The starting design was a 121-residue nanobody that sat against a BrnT family toxin mainly through its CDR3 loop, with a small contribution from CDR1. Nothing was measured at the bench: all structures and outcomes here were computed predictions.

Target sequence: MRITEIIWKERVVEKIAGKHGVSVAEVEEALLSSPVVRKMVKGRVHGEDLYAALAQISSGRYLIVFFINKKRGMALPISARDMDRAERNYYGGHK

Starting nanobody: QVQLVESGGGMVQPGGSLRLSCAASGFTVYDSAMSWVRRAPGKGPEWVSTINGDGDLTSYAESVEGRFTISRDNAKNTLYLQMNSLKPEDTALYYCAKMELRLFGFGIEYWGQGTQVTVSS

Computed backbone of the complex, before any changes:
């Protein structure tokens, strides 16, 4: 999957900054790099498919971004945060 | 700001029924995956049920399947748990939870203070 465009909702920007200290720029770096991407089996949102993208960004930070695939390379993030231990291990095995 | 307020708990005899409610504010219930989680005396949290954001997919712990029904009322921004055929083992503090997405396992973003359910003779 190749992501070329990112659509933001204001509520999501506020949530990731306030709760997780994650910026728009960090999420965009993660998604527009070569992230490890996984389709979420249980995580449908509004009847659309949910995906997770895992990446280490240039600052060294390990991010996981949950996003809706809007097709044609467009992603709509709904959450982003630092990877937990299991996610970091998964990322290390698949990058 | 997100708040979750549970209600509807109480004492009931085995075989009885209760309906729990969770009033949500600061977000729209139908836009989120929502769960009920319970904590029995002296035990850790146990997942009970989840309703997905689209509202068409529900899941239940094996111990409650067929007896409990999760639902929501989008107009009232409220999550429900209908509990039928209650057993003493269902005695617990019941929490409503807004789910945080994780690649693996169970994630809770916010939860309330809980409502007590006691099933005894």
């Amino acid at each position: 999957m190749r992501i070329t465009e990112i659509i933001w909702k204001e509520r999501v920007v506020e949530k990731i900054a306030g709760k997780h200290g994650v910026s728009v720029a960090e999420v965009e770096e993660a998604l527009l790099s070569s992230p490890v991407v996984r389709k979420m089996v249980k995580g449908r949102v509004h009847g659309e498919d949910l995906y997770a993208a895992l990446a280490q960004i240039s600052s060294g930070r390990y991010l996981i971004v949950f996003f809706i695939n809007k097709k044609r390379g467009m992603a709509l993030p709904i959450s982003a945060r630092d990877m937990d231990r299991a996610e970091r291990n998964y990322y290390g095995g698949h990058k | 700001q997100v708040q979750l307020v549970e209600s509807g708990g109480g004492m009931v005899q085995p075989g009885g029924s209760l309906r729990l409610s969770c009033a949500a504010s600061g977000f729209t219930v139908y836009d989120s995956a929502m769960s009920w989680v319970r904590r029995a005396p002296g035990k850790g949290p146990e997942w009970v049920s989840t309703i997905n954001g689209d509202g068409d997919l529900t899941s239940y712990a094996e111990s409650v399947e067929g007896r409990f029904t999760i639902s929501r009322d989008n107009a009232k921004n409220t999550l429900y748990l209908q509990m039928n055929s209650l057993k003493p083992e269902d005695t617990a503090l019941y929490y409503c939870a807004k789910m945080e997405l994780r690649l693996f396992g169970f994630g809770i973003e916010y939860w309330g203070q809980g409502t007590q359910v006691t099933v005894s003779s």

Numbering runs sequentially along each chain, with no antibody scheme. In CDR3, Leu101, Leu103 and Phe104 lay on largely nonpolar target surface, while Glu100, Arg102 and Glu109 formed salt bridges. In CDR1, Tyr30 and Asp31 met the target's His46.

The first variant, Y110H, replaced a CDR3 tyrosine that only grazed the target's Lys19. Predicted binding was comparable, and the starting design was retained. His110 made no lasting contact, suggesting that this peripheral position had little to lose.

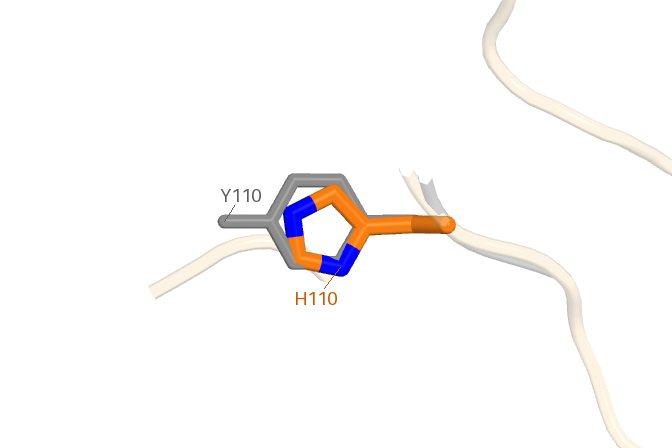
Y110H with the old binder laid onto the new pose, old side chain gray and new orange; target residues, blue in close-ups, are too distant to be drawn here. Each close-up shows one of several predicted models, with close polar atoms joined by dashes; a bond that most other predictions lack is treated as absent in the text.

L57F/L101K changed a CDR2 leucine with no stable contact, along with Leu101, which rested on target Leu50, Phe66 and Ile78 and hydrogen-bonded through its backbone to Arg81. The starting design was predicted to remain by far the better binder. The variant could not be placed reliably. Burying a charged lysine in a hydrophobic patch was a likely cause, though the replacements were not separated.

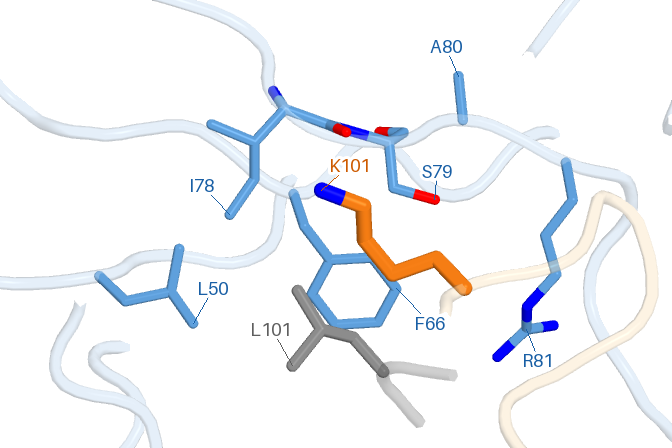
L101K laid onto the earlier pose, with target Leu50, Phe66, Ile78 and Arg81.

N52Y/D54N altered two CDR2 residues at the fringe of the interface, where Asn52 brushed target Lys42 and Asp54 brushed Arg44, His46 and Gly47. The pair was predicted to enhance affinity greatly and was carried forward. Tyr52 reached target Ile78, while Asn54 had no steady partner. The binder's Asp31 also gained target Arg11, and framework Trp47 met Lys42 and Gly43. The broader interface probably helped, but neither replacement could be credited alone.

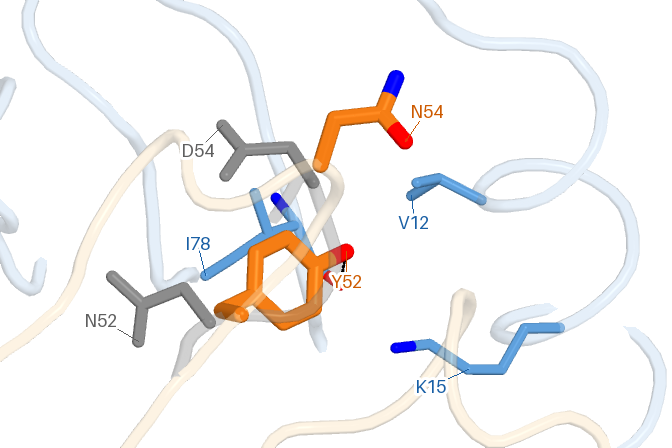
N52Y/D54N with the old binder laid onto the new pose, near target Val12, Lys15 and Ile78.

T58F replaced a CDR2 threonine whose backbone hydrogen-bonded to that of target His46. Its predicted effect on binding was neutral, and it was not kept. Phe58 made the same bond, which presumably depended little on the side chain.

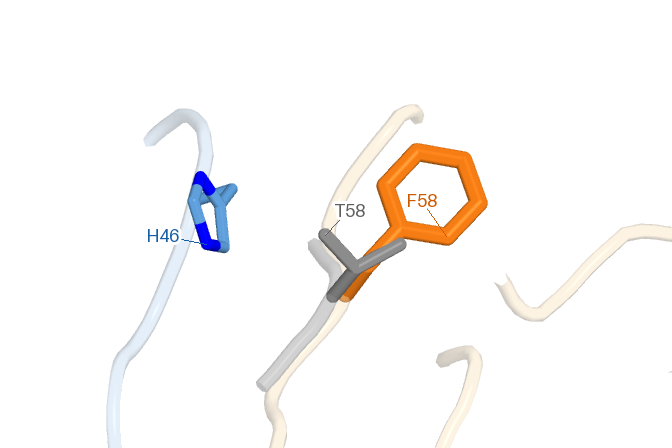
T58F beside target His46.

L101I moved the branch point of the CDR3 side chain lying on target Leu50, Phe66 and Ile78. Binding was expected to be better, and this became the best design so far. Ile101 kept Phe66, Ile78 and the backbone bond to Arg81 but left Leu50, and the binder's Asp56 lost a backbone bond to target Glu48. These contacts did not explain the gain.

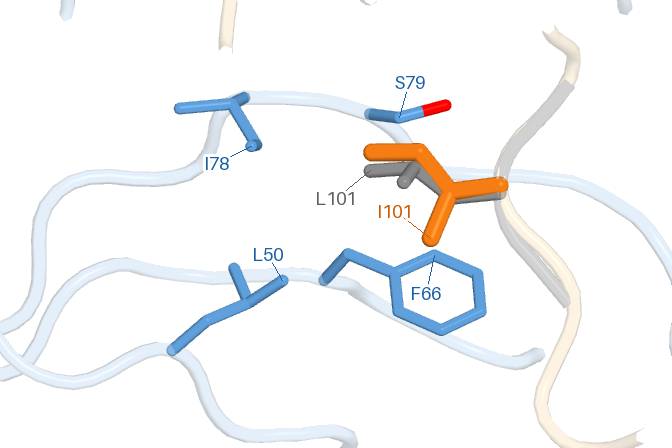
L101I among target Leu50, Phe66, Ile78 and Ser79.

G53P replaced a CDR2 glycine that had no consistent target contact. The variant was predicted to outperform the best design so far and took its place. Pro53 settled on target Ile78, and neighboring Asn54 now touched target Val12 and hydrogen-bonded to Lys9 and Lys15, although Asp31 lost its packing on target Arg11. Proline may have both added nonpolar surface and held the loop in a useful shape.

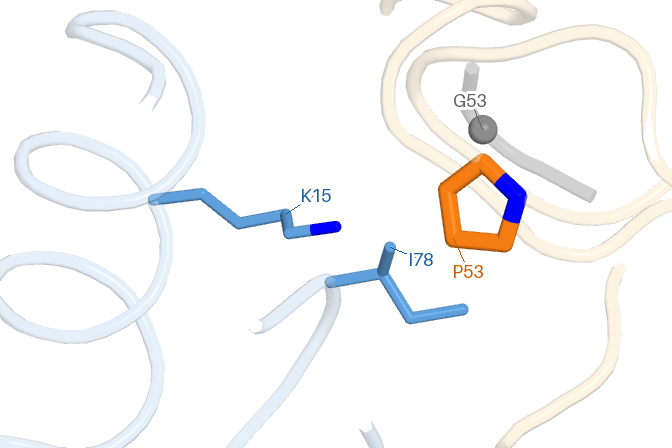
G53P near target Lys15 and Ile78.

P53S/L57K exchanged that proline on target Ile78 and the CDR2 leucine that by now lay on target Gly47 and Leu50. The pair was predicted to reduce affinity sharply and was dropped. The nanobody shifted, bringing Ser53, Tyr30 and Asp31 to target His46 and leaving Lys57 without a partner. Two polar side chains probably could not hold CDR2 on its hydrophobic footing.

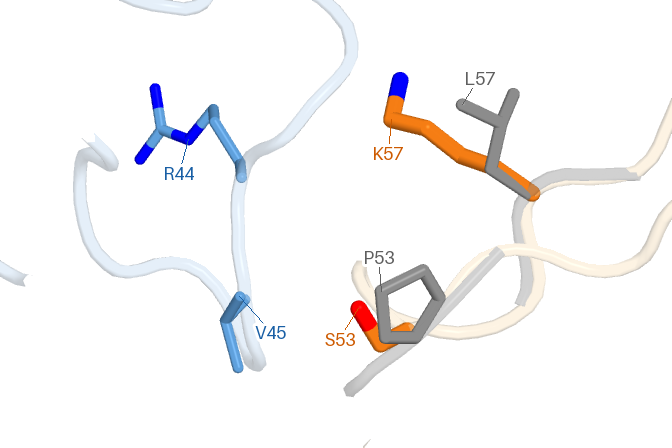
P53S/L57K with the old binder laid onto the new pose, near target Arg44 and Val45.

P53G/R102G removed the same proline together with a CDR3 arginine that formed a salt bridge with target Asp84, close to the like-charged Arg81. The computed effect was strongly unfavorable for binding. Gly53 made no stable contact, Gly102 only skimmed the surface, and Trp47 left target Lys42 and Gly43. Undoing the proline likely explained part of the loss; the missing salt bridge and a looser CDR3 may have added to it.

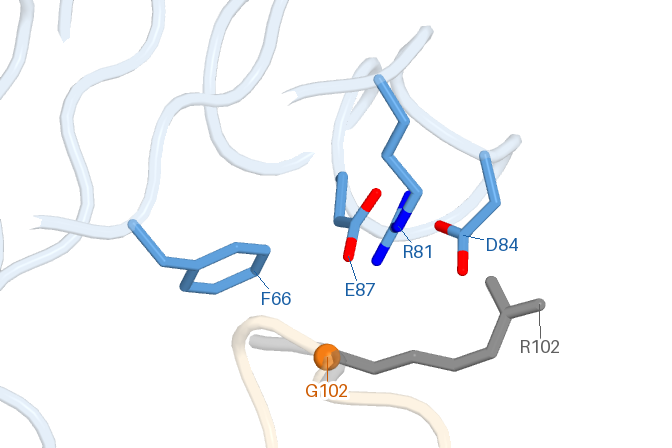
R102G with target Phe66, Arg81, Asp84 and Glu87.

N54Y replaced the CDR2 asparagine engaging target Lys9, Val12 and Lys15. Modelled binding was comparable, so asparagine stayed. Tyr54 lay against target Lys9, Val12 and Ile78, apparently trading hydrogen bonds for packing of similar worth.

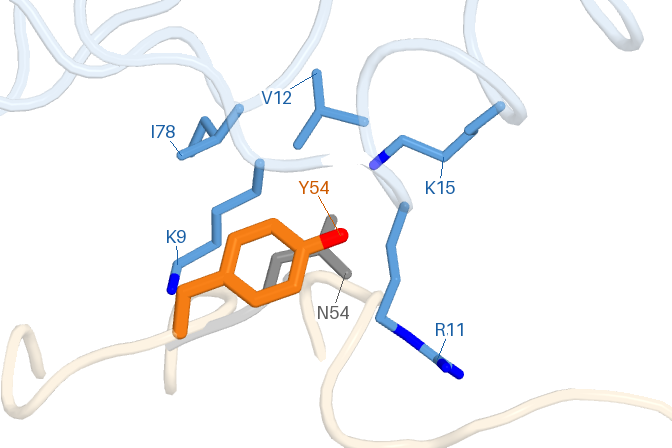
N54Y with target Lys9, Arg11, Val12, Lys15 and Ile78.

S59D/L103H changed a CDR2 serine on target Val45 and the CDR3 leucine nestled among target Arg38, Leu54, Glu87 and Tyr90. The best design so far was predicted to bind far better than this variant. No dependable pose emerged, so the cause was uncertain. A charge beside valine or a polar ring in the leucine's pocket could each have been costly.

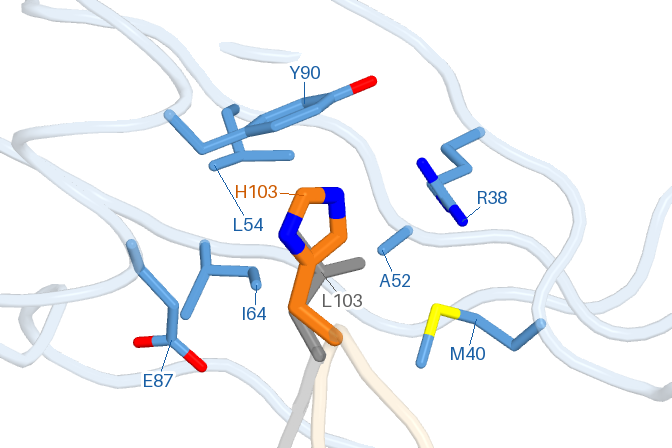
L103H with target Arg38, Leu54, Ile64, Glu87 and Tyr90.

Y52I replaced the CDR2 tyrosine then spanning target Leu50 and Ile78. It was predicted to reduce affinity and was not kept. Ile52 touched target Ile68 and Ile78 but not Leu50, and Glu109 lost its salt bridge to target Lys19. The ring's reach seemed to matter beyond simple hydrophobicity.

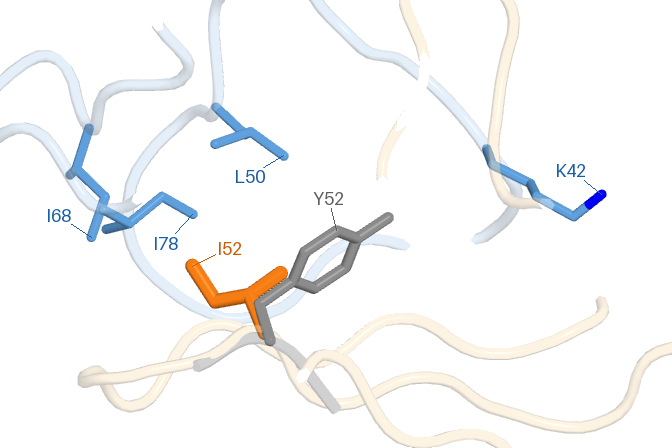
Y52I with target Lys42, Leu50, Ile68 and Ile78.

I101L restored leucine where isoleucine sat on target Phe66 and made a backbone bond to Arg81. The predicted effect was neutral, and isoleucine remained. Leu101 kept both contacts and added target Ile78. Isoleucine's earlier advantage may therefore have depended on its surroundings, which now included Pro53.

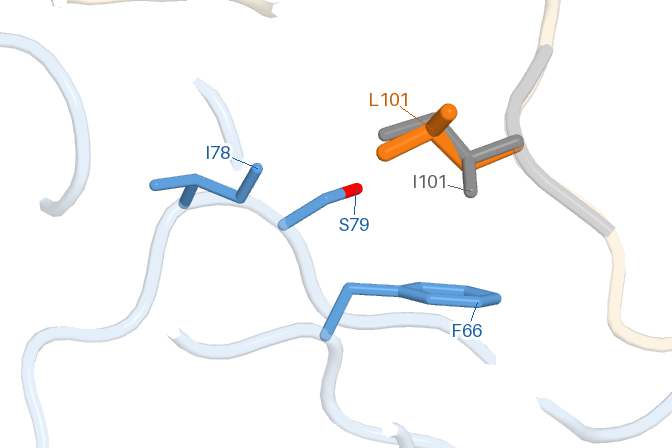
I101L with target Phe66, Ile78 and Ser79.

F104V shortened the CDR3 side chain resting on target Ala86 and Tyr90. Binding was expected to be comparable, and the variant was set aside. Val104 merely grazed target Arg38, while Leu103 gained target Ile64. The aromatic ring appeared dispensable.

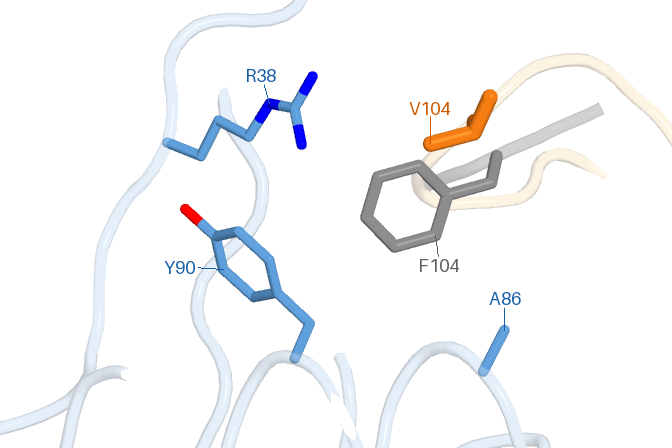
F104V with target Arg38, Ala86 and Tyr90.

Y30W/F104P changed the CDR1 tyrosine on target Arg11 and the same phenylalanine on Ala86 and Tyr90. The best design so far remained much the better predicted binder. Trp30 kept Arg11, but Pro104 found no steady contact, the pose shifted, and framework Glu62 lost its salt bridge to target Arg44. Since valine had been tolerated, proline's backbone constraint or tryptophan's bulk was a likelier cause than loss of the phenyl ring.

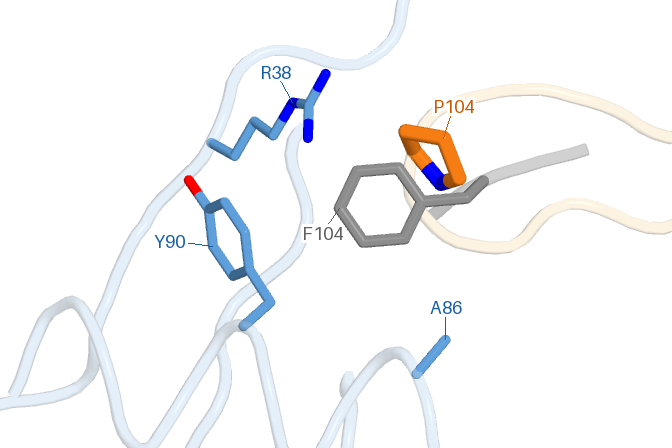
F104P with target Arg38, Ala86 and Tyr90.

Y52H/L57F altered two CDR2 residues sharing target Leu50, with Tyr52 also on Ile78 and Leu57 on Gly47. The pair was predicted to reduce affinity greatly. His52 retained only Leu50, and Phe57 lay on target Val41, Val45 and Leu50, while Thr58 lost its backbone bond to target His46. A smaller, more polar ring at 52 and a bulkier one at 57 may together have unseated this stretch.

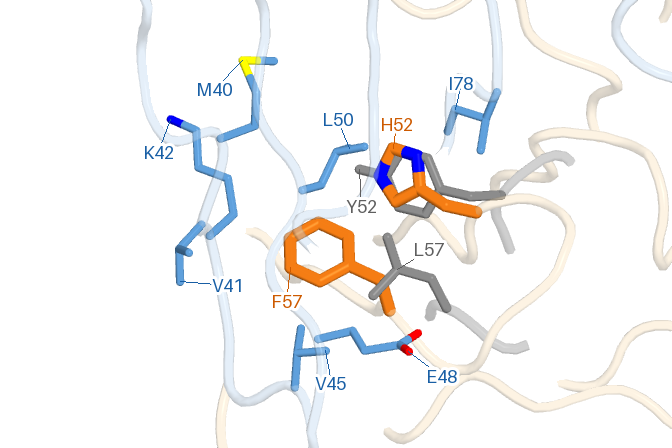
Y52H/L57F with target Val41, Val45, Leu50 and Ile78.

I101A/L103Y shrank the CDR3 residue on target Phe66 and enlarged the one among target Arg38, Leu54, Glu87 and Tyr90. The computed effect on binding was strongly unfavorable. Both positions kept their partners, and Tyr103 added target Ala52 and Ile64, but the binder's Asn54 lost target Val12 and Lys15. Alanine may have underfilled one site while tyrosine crowded the other, though the contacts did not settle this.

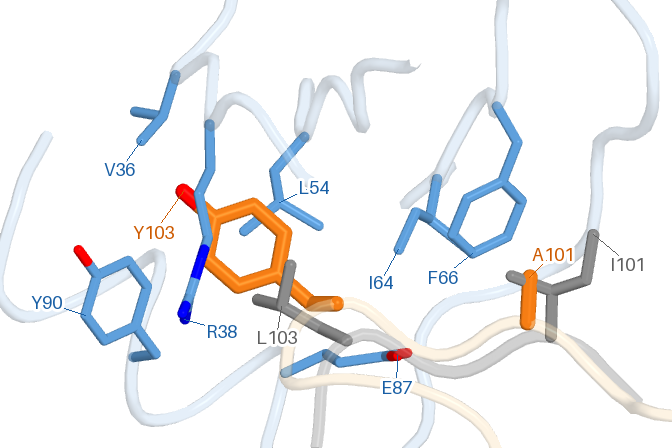
I101A/L103Y with target Arg38, Leu54, Ile64, Phe66, Glu87 and Tyr90.

G55V/F104I replaced a CDR2 glycine that just reached target Lys9 and the phenylalanine on target Ala86 and Tyr90. Binding was predicted to be better, and both replacements were kept. Val55 lay on target Ile68 and Ile78, while Ile104 retained Ala86. Extra hydrophobic coverage by valine was a plausible reason, but neither replacement was tried alone.

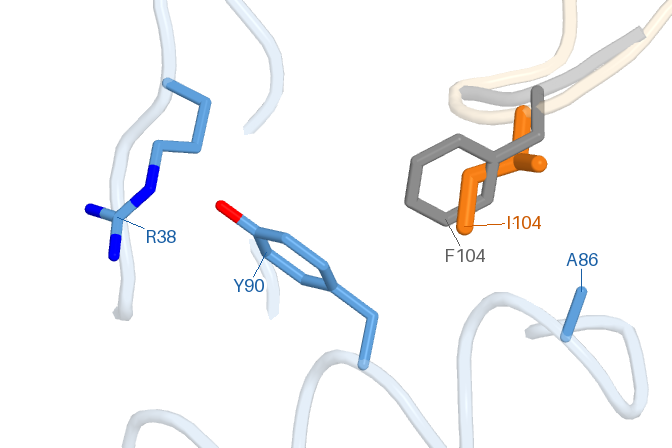
F104I with target Arg38, Ala86 and Tyr90.

That variant was the best overall, carrying N52Y/P53's neighbors in CDR2 and two CDR3 changes, in full N52Y/G53P/D54N/G55V/L101I/F104I. Its interface was modelled with confidence, and it was predicted to bind far better than the starting design.

Final nanobody: QVQLVESGGGMVQPGGSLRLSCAASGFTVYDSAMSWVRRAPGKGPEWVSTIYPNVDLTSYAESVEGRFTISRDNAKNTLYLQMNSLKPEDTALYYCAKMEIRLIGFGIEYWGQGTQVTVSS

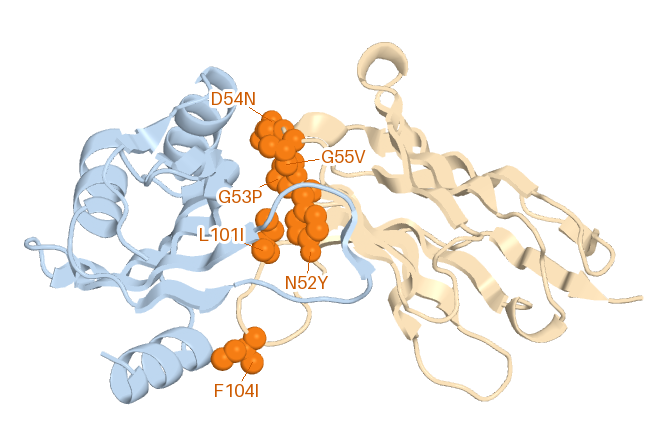
The final complex, with the target pale blue, the binder pale orange and side chains that differ from the start as orange spheres.

Against this target, the predictions favored covering the hydrophobic surface of Leu50, Phe66, Ile68 and Ile78 with both CDR2 and CDR3. In CDR2 that meant tyrosine at 52, proline at 53 and, in the best combination, aliphatic side chains at 55 and 57. In CDR3 they favored isoleucine or leucine at 101 and leucine at 103, with backbone hydrogen bonds to target Arg81 and Glu87. Around this core, the best model held salt bridges from Glu100 to target Lys19 and Arg81, Glu109 to Lys19, and Arg102 to Asp84, while the framework lay along target Lys42 to His46.

Binder positions 54, 58 and 110 tolerated the alternatives tried, and 104 accepted smaller aliphatic residues. The predictions disfavored isoleucine at 52, along with variants that put charged or polar groups on the hydrophobic contacts, markedly resized 101 and 103, or placed glycine at 53 and 102 or proline at 104. Most of those warnings came from paired replacements, so they applied more firmly to the combinations than to any single residue.